Side-chain edits in a nanobody directed at a DUF317 domain-containing protein

This site asks a binder to satisfy two kinds of chemistry at once. One part is an exposed run of aspartates, whose charges need polar partners if they are to give up water. The other is a largely nonpolar surface of isoleucines and aromatic rings, with a lysine nearby. The target is a DUF317 domain-containing protein from Thermomonosporaceae, possibly a single domain of it, and the binder is a nanobody. All structures and binding outcomes here are computed predictions, and none comes from an assay.

Target sequence: MSLRDVGWSQQHPTKTLTDPDDGPIEVDVEMVPLIEAVWAAGHTTIMSCQDIGESILTGGTVIPEHLWERNGAYYLGMAWLKVPADQGPRLMTTWEPLARQRRGEWLAQVPIQGGRLCGYASIHLPREQITQATDLLT

Starting nanobody: QVQLVESGGGLVQPRGSLRLSCAASGFTLSNYYMSWYRQAPGKEREMVSTIRRGSGRTNYSDSVKGRFTISRDNAKNTVYLHMNSLKPEDTAVYYCNAIGKFYDPWGQGTQVTVSS

Predicted complex (target, then binder):
């Protein structure tokens, strides 16, 4: 039985937080301080995960099963969040000193269409730096 | 596994009505942002309506405000798009989407044709 039988958000232990816009939502427990700090800093979150590699390996994404082992291993130890596209660069400006400490372990994808930011930005960071990322926002 | 299946599309006359359904399996859809998008031939896919996780707050594109209504039935794990006062410009393939971890799941689409 895969963890996907109990829903995507249940691959990790969660805590219910009150999103300013969405009301009660489930957040992975290791992400809780960071997500609260992101909201307190005036930003919005769309989705988050404390370890996207673990989620891939347990079927918590739409990645085809034959790719779980390889892609899961690649992303193991990477926390992740998705924010509105215009907020991605603002957050990365704040987190630049941490990204510099561990070059190549941060990934930020900000979609651009027609020369303008659009959609949602994705930010991957080392799971080990979640606390430091939180501290830079508080 | 995770799947979104749209239904309810078809041929309809101007000023007519349709209800689209999006049935989700493999996840609890009320925990996720759910959207309807549409794509007409030769055009980019555009957002039509969203319903937020949790509280279920809704948003609409300007082109459909007052005519379309998104709704959610948690017991059936289904999102609906109620379309009224249809216009030829509403002709498109309509897609259901959830914002997911890593990749977003999409349905395969349902065709809506509003003939003049």

Residues are numbered sequentially along each chain, not by an antibody scheme. At the start, the binder's CDR2 faces the acidic run, with Arg52 and Arg53 forming salt bridges to target Asp22. In CDR3, Lys101 and Phe102 lie on the nonpolar surface around target Ile52, and Asp104 pairs with target Lys82. Each trial edits the best design so far, called the baseline, and is compared with it.

In trial 1, Gly26→Ala leaves predicted binding essentially unchanged. This CDR1 glycine only grazes target Gly7, and alanine brushes Gly7 and Trp8 just as lightly. Binder Arg57 gains a hydrogen bond to the backbone of target Asp21, without evident benefit. The methyl group seems too peripheral to matter, and the baseline stands.

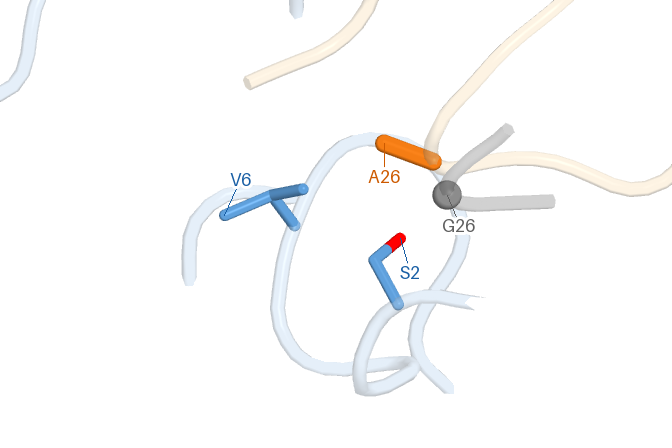
Gly26→Ala near target Ser2 and Val6, with the old side chain in gray, the new one in orange and target residues in blue. Only one of the repeated predictions is pictured each time, with dashes for its possible hydrogen bonds; the discussion ignores those that don't recur across predictions.

Trial 2, Gly54→Arg + Phe102→Tyr, is predicted to improve binding. In CDR2, Gly54 hardly reaches target Asp22 and Pro24, whereas arginine rests against Asp22 and makes a backbone hydrogen bond to it. In CDR3, tyrosine keeps the phenylalanine's contacts with target Ile52, Ile63 and Tyr75 and adds Ile56, Thr61 and Trp80. The pose also shifts, bringing binder Asn31 onto target Trp8 and removing the hydrogen bond from binder Tyr33 to Asp22. This trial alone cannot divide the credit, and both edits enter the baseline.

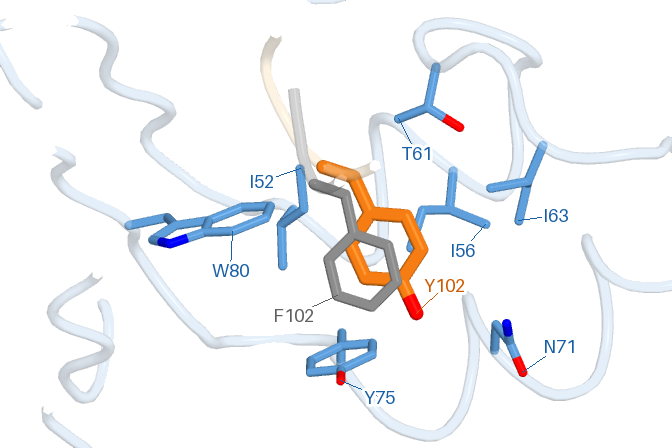
Phe102→Tyr among target Ile52, Ile56, Thr61, Ile63, Tyr75 and Trp80.

Trial 3, Ile99→Trp, is computed to be neutral. The CDR3 isoleucine sits against target Ile46 and Tyr120, and the indole retains both while extending to Gly119. Elsewhere, hydrogen bonds to the target backbone are exchanged, and binder Tyr102 loses touch with target Trp80. There appears to be room for a large ring but little reward for it, so Ile99 stays.

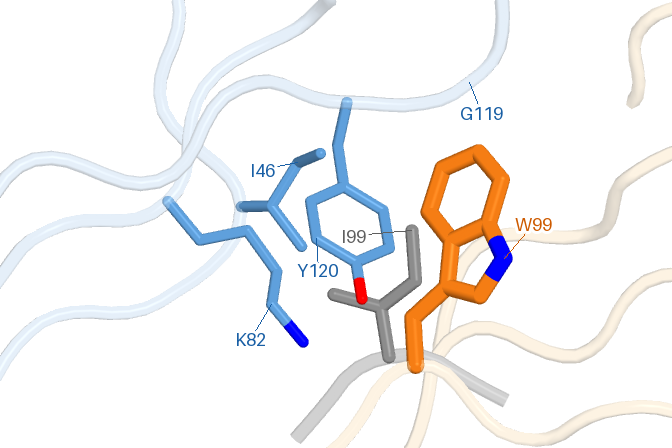
Ile99→Trp beside target Ile46, Lys82, Gly119 and Tyr120.

With Arg53→Tyr in trial 4, predicted binding is much weaker. In the baseline, this CDR2 arginine forms a salt bridge and a backbone hydrogen bond with target Asp22 and lies against Met47. The variant cannot be placed reliably, so its contacts are unknown. A neutral, rigid ring cannot supply the ion pair, which is a plausible cause. Arg53 is retained.

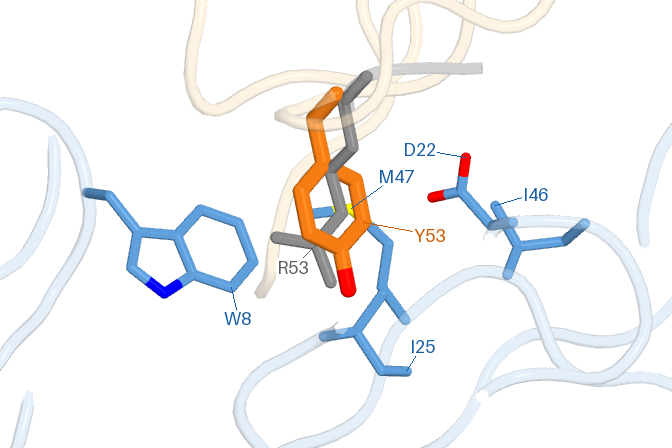
Arg53→Tyr with target Trp8, Asp22, Ile25, Ile46 and Met47.

Trial 5, Ile99→Val, comes out level in the prediction. The shorter CDR3 side chain gives up target Ile46, keeps Tyr120 and touches Lys82. Valine, isoleucine and tryptophan all reach Tyr120 and fare alike, suggesting that size matters little among hydrophobic residues here. The baseline is unchanged.

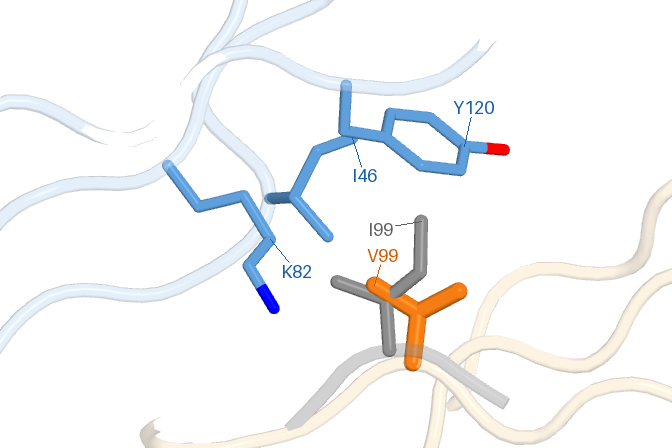
Ile99→Val beside target Ile46, Lys82 and Tyr120.

In trial 6, Tyr102→Phe comes out ahead in the prediction. Without its hydroxyl, the CDR3 ring still contacts target Ile52, Ile56, Thr61, Ile63 and Tyr75. It loses Trp80, which binder Lys101 picks up along with Ile52 and Thr61. The hydroxyl had no hydrogen-bond partner on the target, and burying it among nonpolar groups probably carried a cost. The edit is adopted. The baseline now differs from the start only by Gly54→Arg, which identifies that edit as the useful half of trial 2.

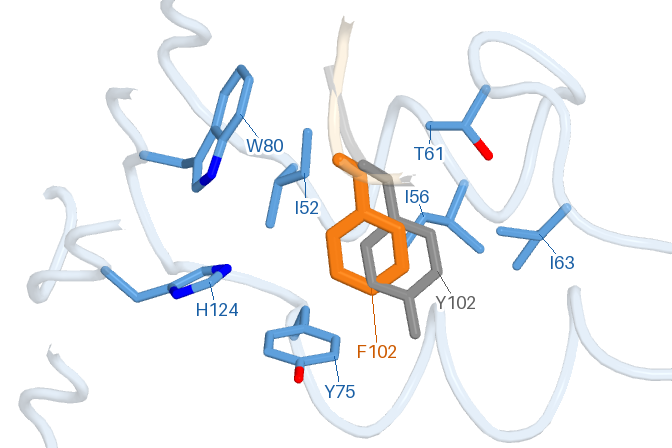
Tyr102→Phe among target Ile52, Ile56, Thr61, Ile63, Tyr75, Trp80 and His124.

Trial 7, Gly100→Ile, is predicted to impair binding severely. The backbone of this CDR3 glycine hydrogen-bonds to target Lys82, and with isoleucine no dependable binding geometry emerges. A branched side chain may crowd the interface, or it may forbid a loop conformation that glycine allows. Gly100 is kept.

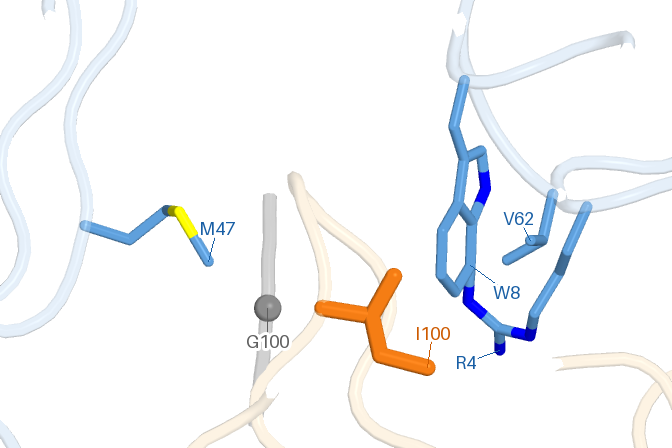
Gly100→Ile with target Arg4, Trp8, Met47 and Val62.

The variant in trial 8, Lys101→Phe, is expected to be a far weaker binder. The CDR3 lysine makes no salt bridge to the target, and instead lies against Trp8, Cys49, Ile52, Thr61 and Trp80. These neighbors might seem to suit an aromatic ring, yet the modelled complex becomes too uncertain to interpret. The space may need a slender, flexible chain, or the amine may interact favorably with the tryptophan rings. The edit is discarded.

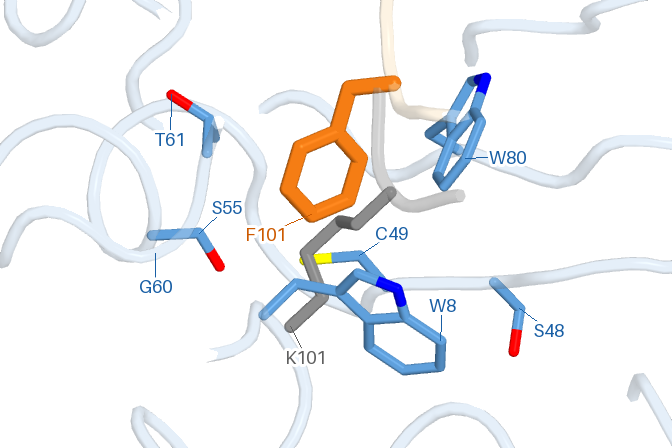
Lys101→Phe with target Trp8, Cys49, Ser55, Thr61 and Trp80.

Trial 9, Asn31→Gly, is computed to be unfavorable. The CDR1 asparagine rests on Trp8, in a target helix, while glycine makes only a glancing contact with Met47. Lost packing, perhaps with a looser loop, would account for the decline. Asn31 remains.

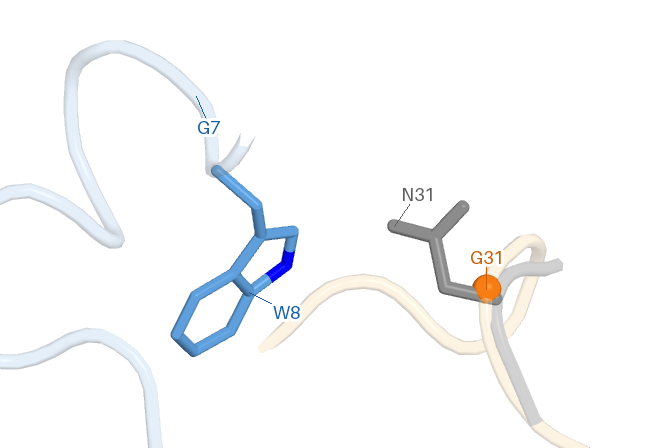
Asn31→Gly near target Gly7 and Trp8.

In trial 10, Gly26→Pro + Ser55→Lys comes out behind in the prediction. Proline in CDR1 only skims target Leu3 and Arg4, much as glycine skimmed Arg4. In CDR2, Ser55 hydrogen-bonds to target Asp22 and the backbone of Asp21. Lysine keeps the backbone-to-backbone bond with Asp22 and touches Gly23, but loses the other hydrogen bonds and forms no salt bridge. Binder Arg52 gains an ion pair with Asp22, while Arg53 loses its backbone bond there. The missing serine hydroxyl is a reasonable suspect, though proline may also distort CDR1. Neither edit is kept.

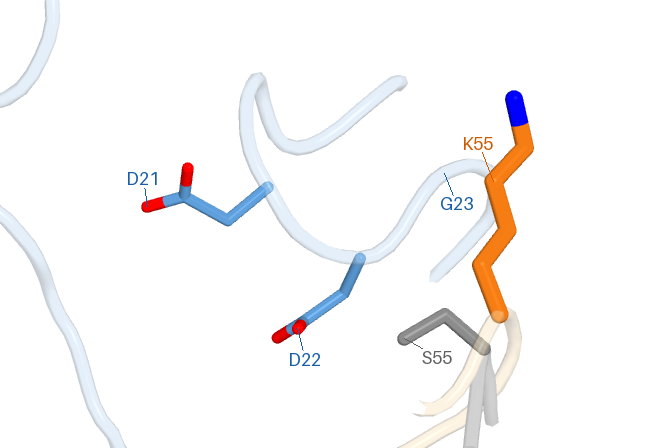
Ser55→Lys beside target Asp21, Asp22 and Gly23.

Trial 11, Ser55→Ile + Asp104→Ser, is computed to be strongly unfavorable. Isoleucine removes the CDR2 hydroxyl beside target Asp21 and Asp22, and serine removes the CDR3 charge that pairs with target Lys82. The prediction settles on no trustworthy arrangement of the two proteins. Either loss could be responsible, and the baseline keeps both original residues.

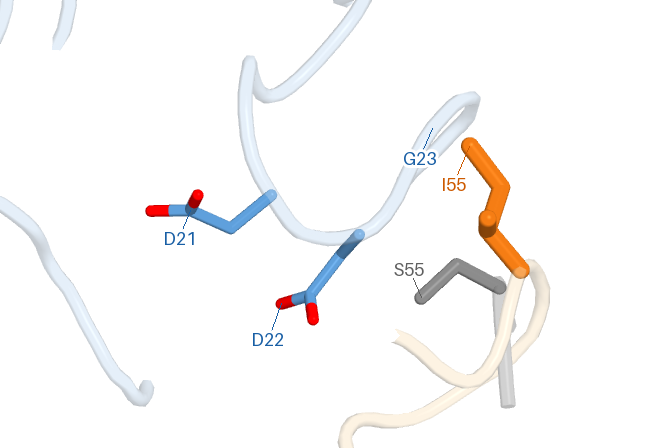
Ser55→Ile beside target Asp21, Asp22 and Gly23.

Trial 12, Arg53→Tyr + Lys101→Pro, falls far behind in the prediction. It takes away both the CDR2 arginine's salt bridge to target Asp22 and the long CDR3 side chain lying against target Trp8 and Trp80, and the variant's position on the target is unresolved. Because Arg53→Tyr was very damaging alone, the proline's own effect cannot be judged. Both edits are dropped.

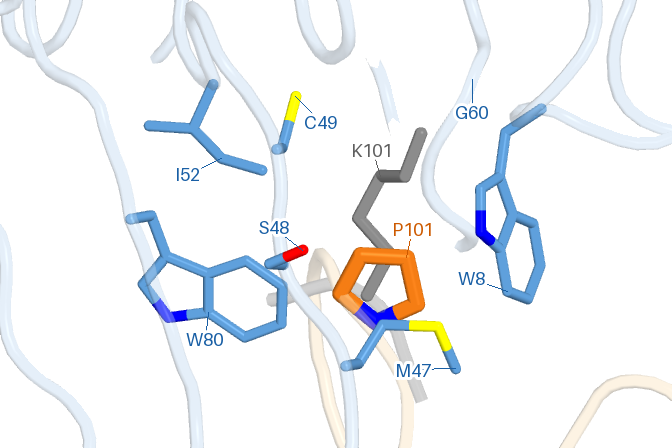
Lys101→Pro, with the variant laid onto the earlier design's pose, near target Trp8, Met47, Cys49, Ile52 and Trp80.

For Lys101→Thr in trial 13, predicted binding is much weaker, and no reliable complex is obtained. Threonine is short and branched, and probably cannot span the surface between target Trp8, Ile52 and Trp80. With phenylalanine also poorly tolerated, this CDR3 position appears to depend on lysine's reach, its charge or both. The lysine stays.

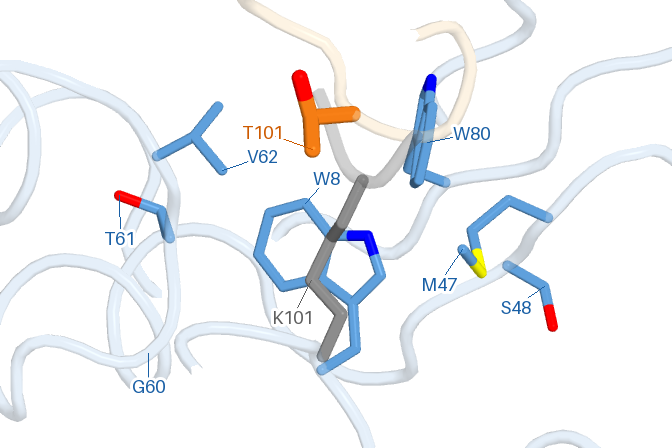
Lys101→Thr with target Trp8, Met47, Thr61, Val62 and Trp80.

Trial 14, Tyr33→Asp, is predicted to improve binding greatly. The CDR1 tyrosine lay against target Ile46, whereas aspartate loses that contact and sits near the like charge of target Asp22, so the local contacts do not explain the gain. In CDR2, Arg52 acquires a salt bridge to Asp22, and Arg53 trades its backbone bond with Asp22 for a hydrogen bond to the backbone of target Ile46. Removing the ring may give these arginines room, or the carboxylate may help orient them. The Arg52 bridge is unlikely to be the whole reason, since it also appeared in trial 10. The edit joins the baseline.

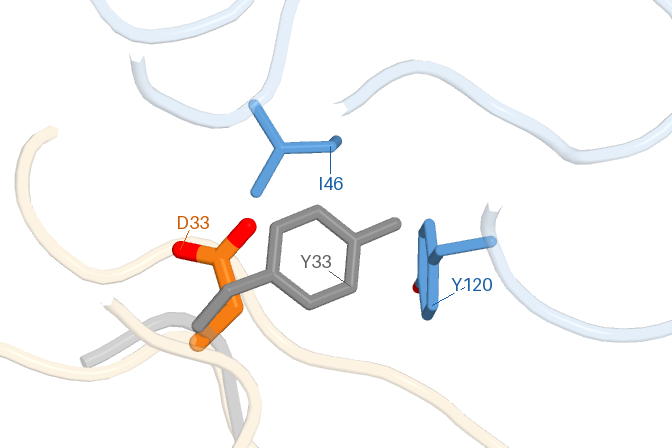
Tyr33→Asp near target Ile46 and Tyr120.

In trial 15, Arg54→Tyr makes no clear difference to predicted binding. Tyrosine preserves this CDR2 position's packing and backbone hydrogen bond with target Asp22, and exchanges the contacts with Pro24 for one with Ile25. The earlier advantage of arginine over glycine therefore seems to come from having a substantial side chain against Asp22, more than from charge. Arg54 stays.

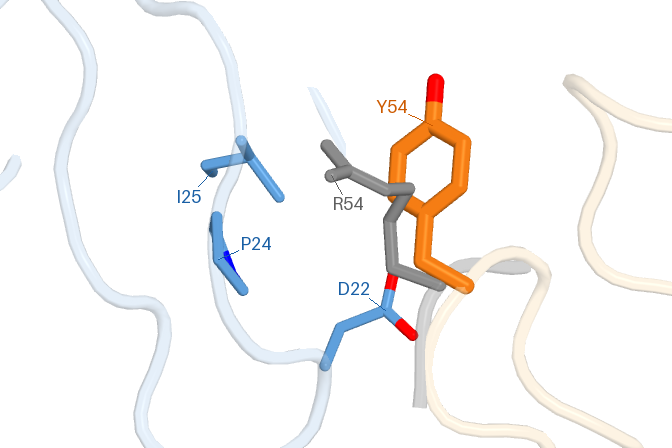
Arg54→Tyr beside target Asp22, Pro24 and Ile25.

Trial 16, Arg57→Lys, is expected to bind about as well as the baseline. Both CDR2 side chains form a salt bridge with Asp21, in a target loop, and lysine replaces a hydrogen bond to its backbone with packing. Either cation appears to serve, and the edit is not adopted.

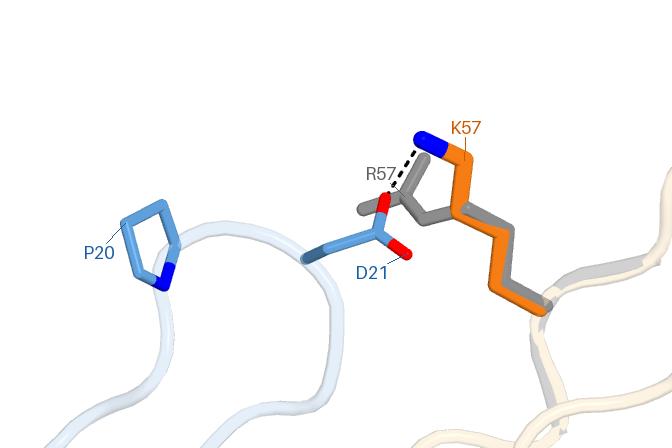
Arg57→Lys beside target Pro20 and Asp21.

The best design overall is the one from trial 14, carrying Tyr33→Asp + Gly54→Arg, with Phe102 as in the starting sequence. Its interface is modelled with confidence, and it is expected to be a far stronger binder than the start.

Final nanobody: QVQLVESGGGLVQPRGSLRLSCAASGFTLSNYDMSWYRQAPGKEREMVSTIRRRSGRTNYSDSVKGRFTISRDNAKNTVYLHMNSLKPEDTAVYYCNAIGKFYDPWGQGTQVTVSS

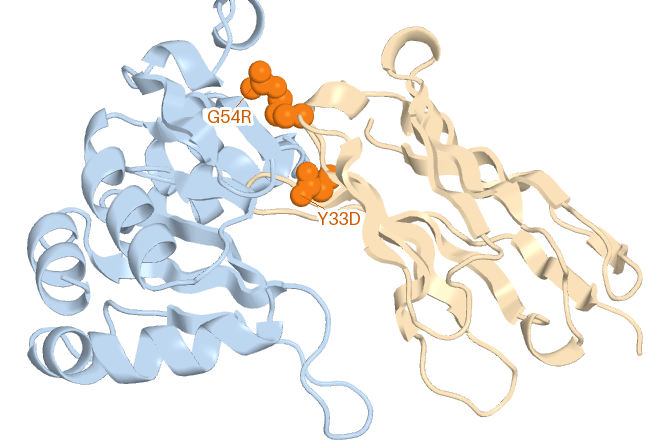
The whole final complex, with the target in pale blue, the binder in pale orange and the side chains that differ from the start as orange spheres.

The predictions favor a cationic, hydrogen-bonding CDR2 against target Asp21 and Asp22. That means arginine at binder position 53, supported by Arg52, a substantial side chain such as arginine or tyrosine at 54, and arginine or lysine at 57. In CDR1, they favor aspartate over tyrosine at 33, and asparagine over glycine at 31. In CDR3, they favor glycine at 100, lysine at 101 against target Trp80, and phenylalanine at 102 among the target's isoleucines, while position 99 accepts hydrophobic residues of varied size. Binder Ser55 and Asp104 are best left in place, although they were changed only alongside other edits. The predictions argue against tyrosine at 53, branched bulk at 100, a ring or a short branched residue at 101, and a hydroxyl on the ring at 102.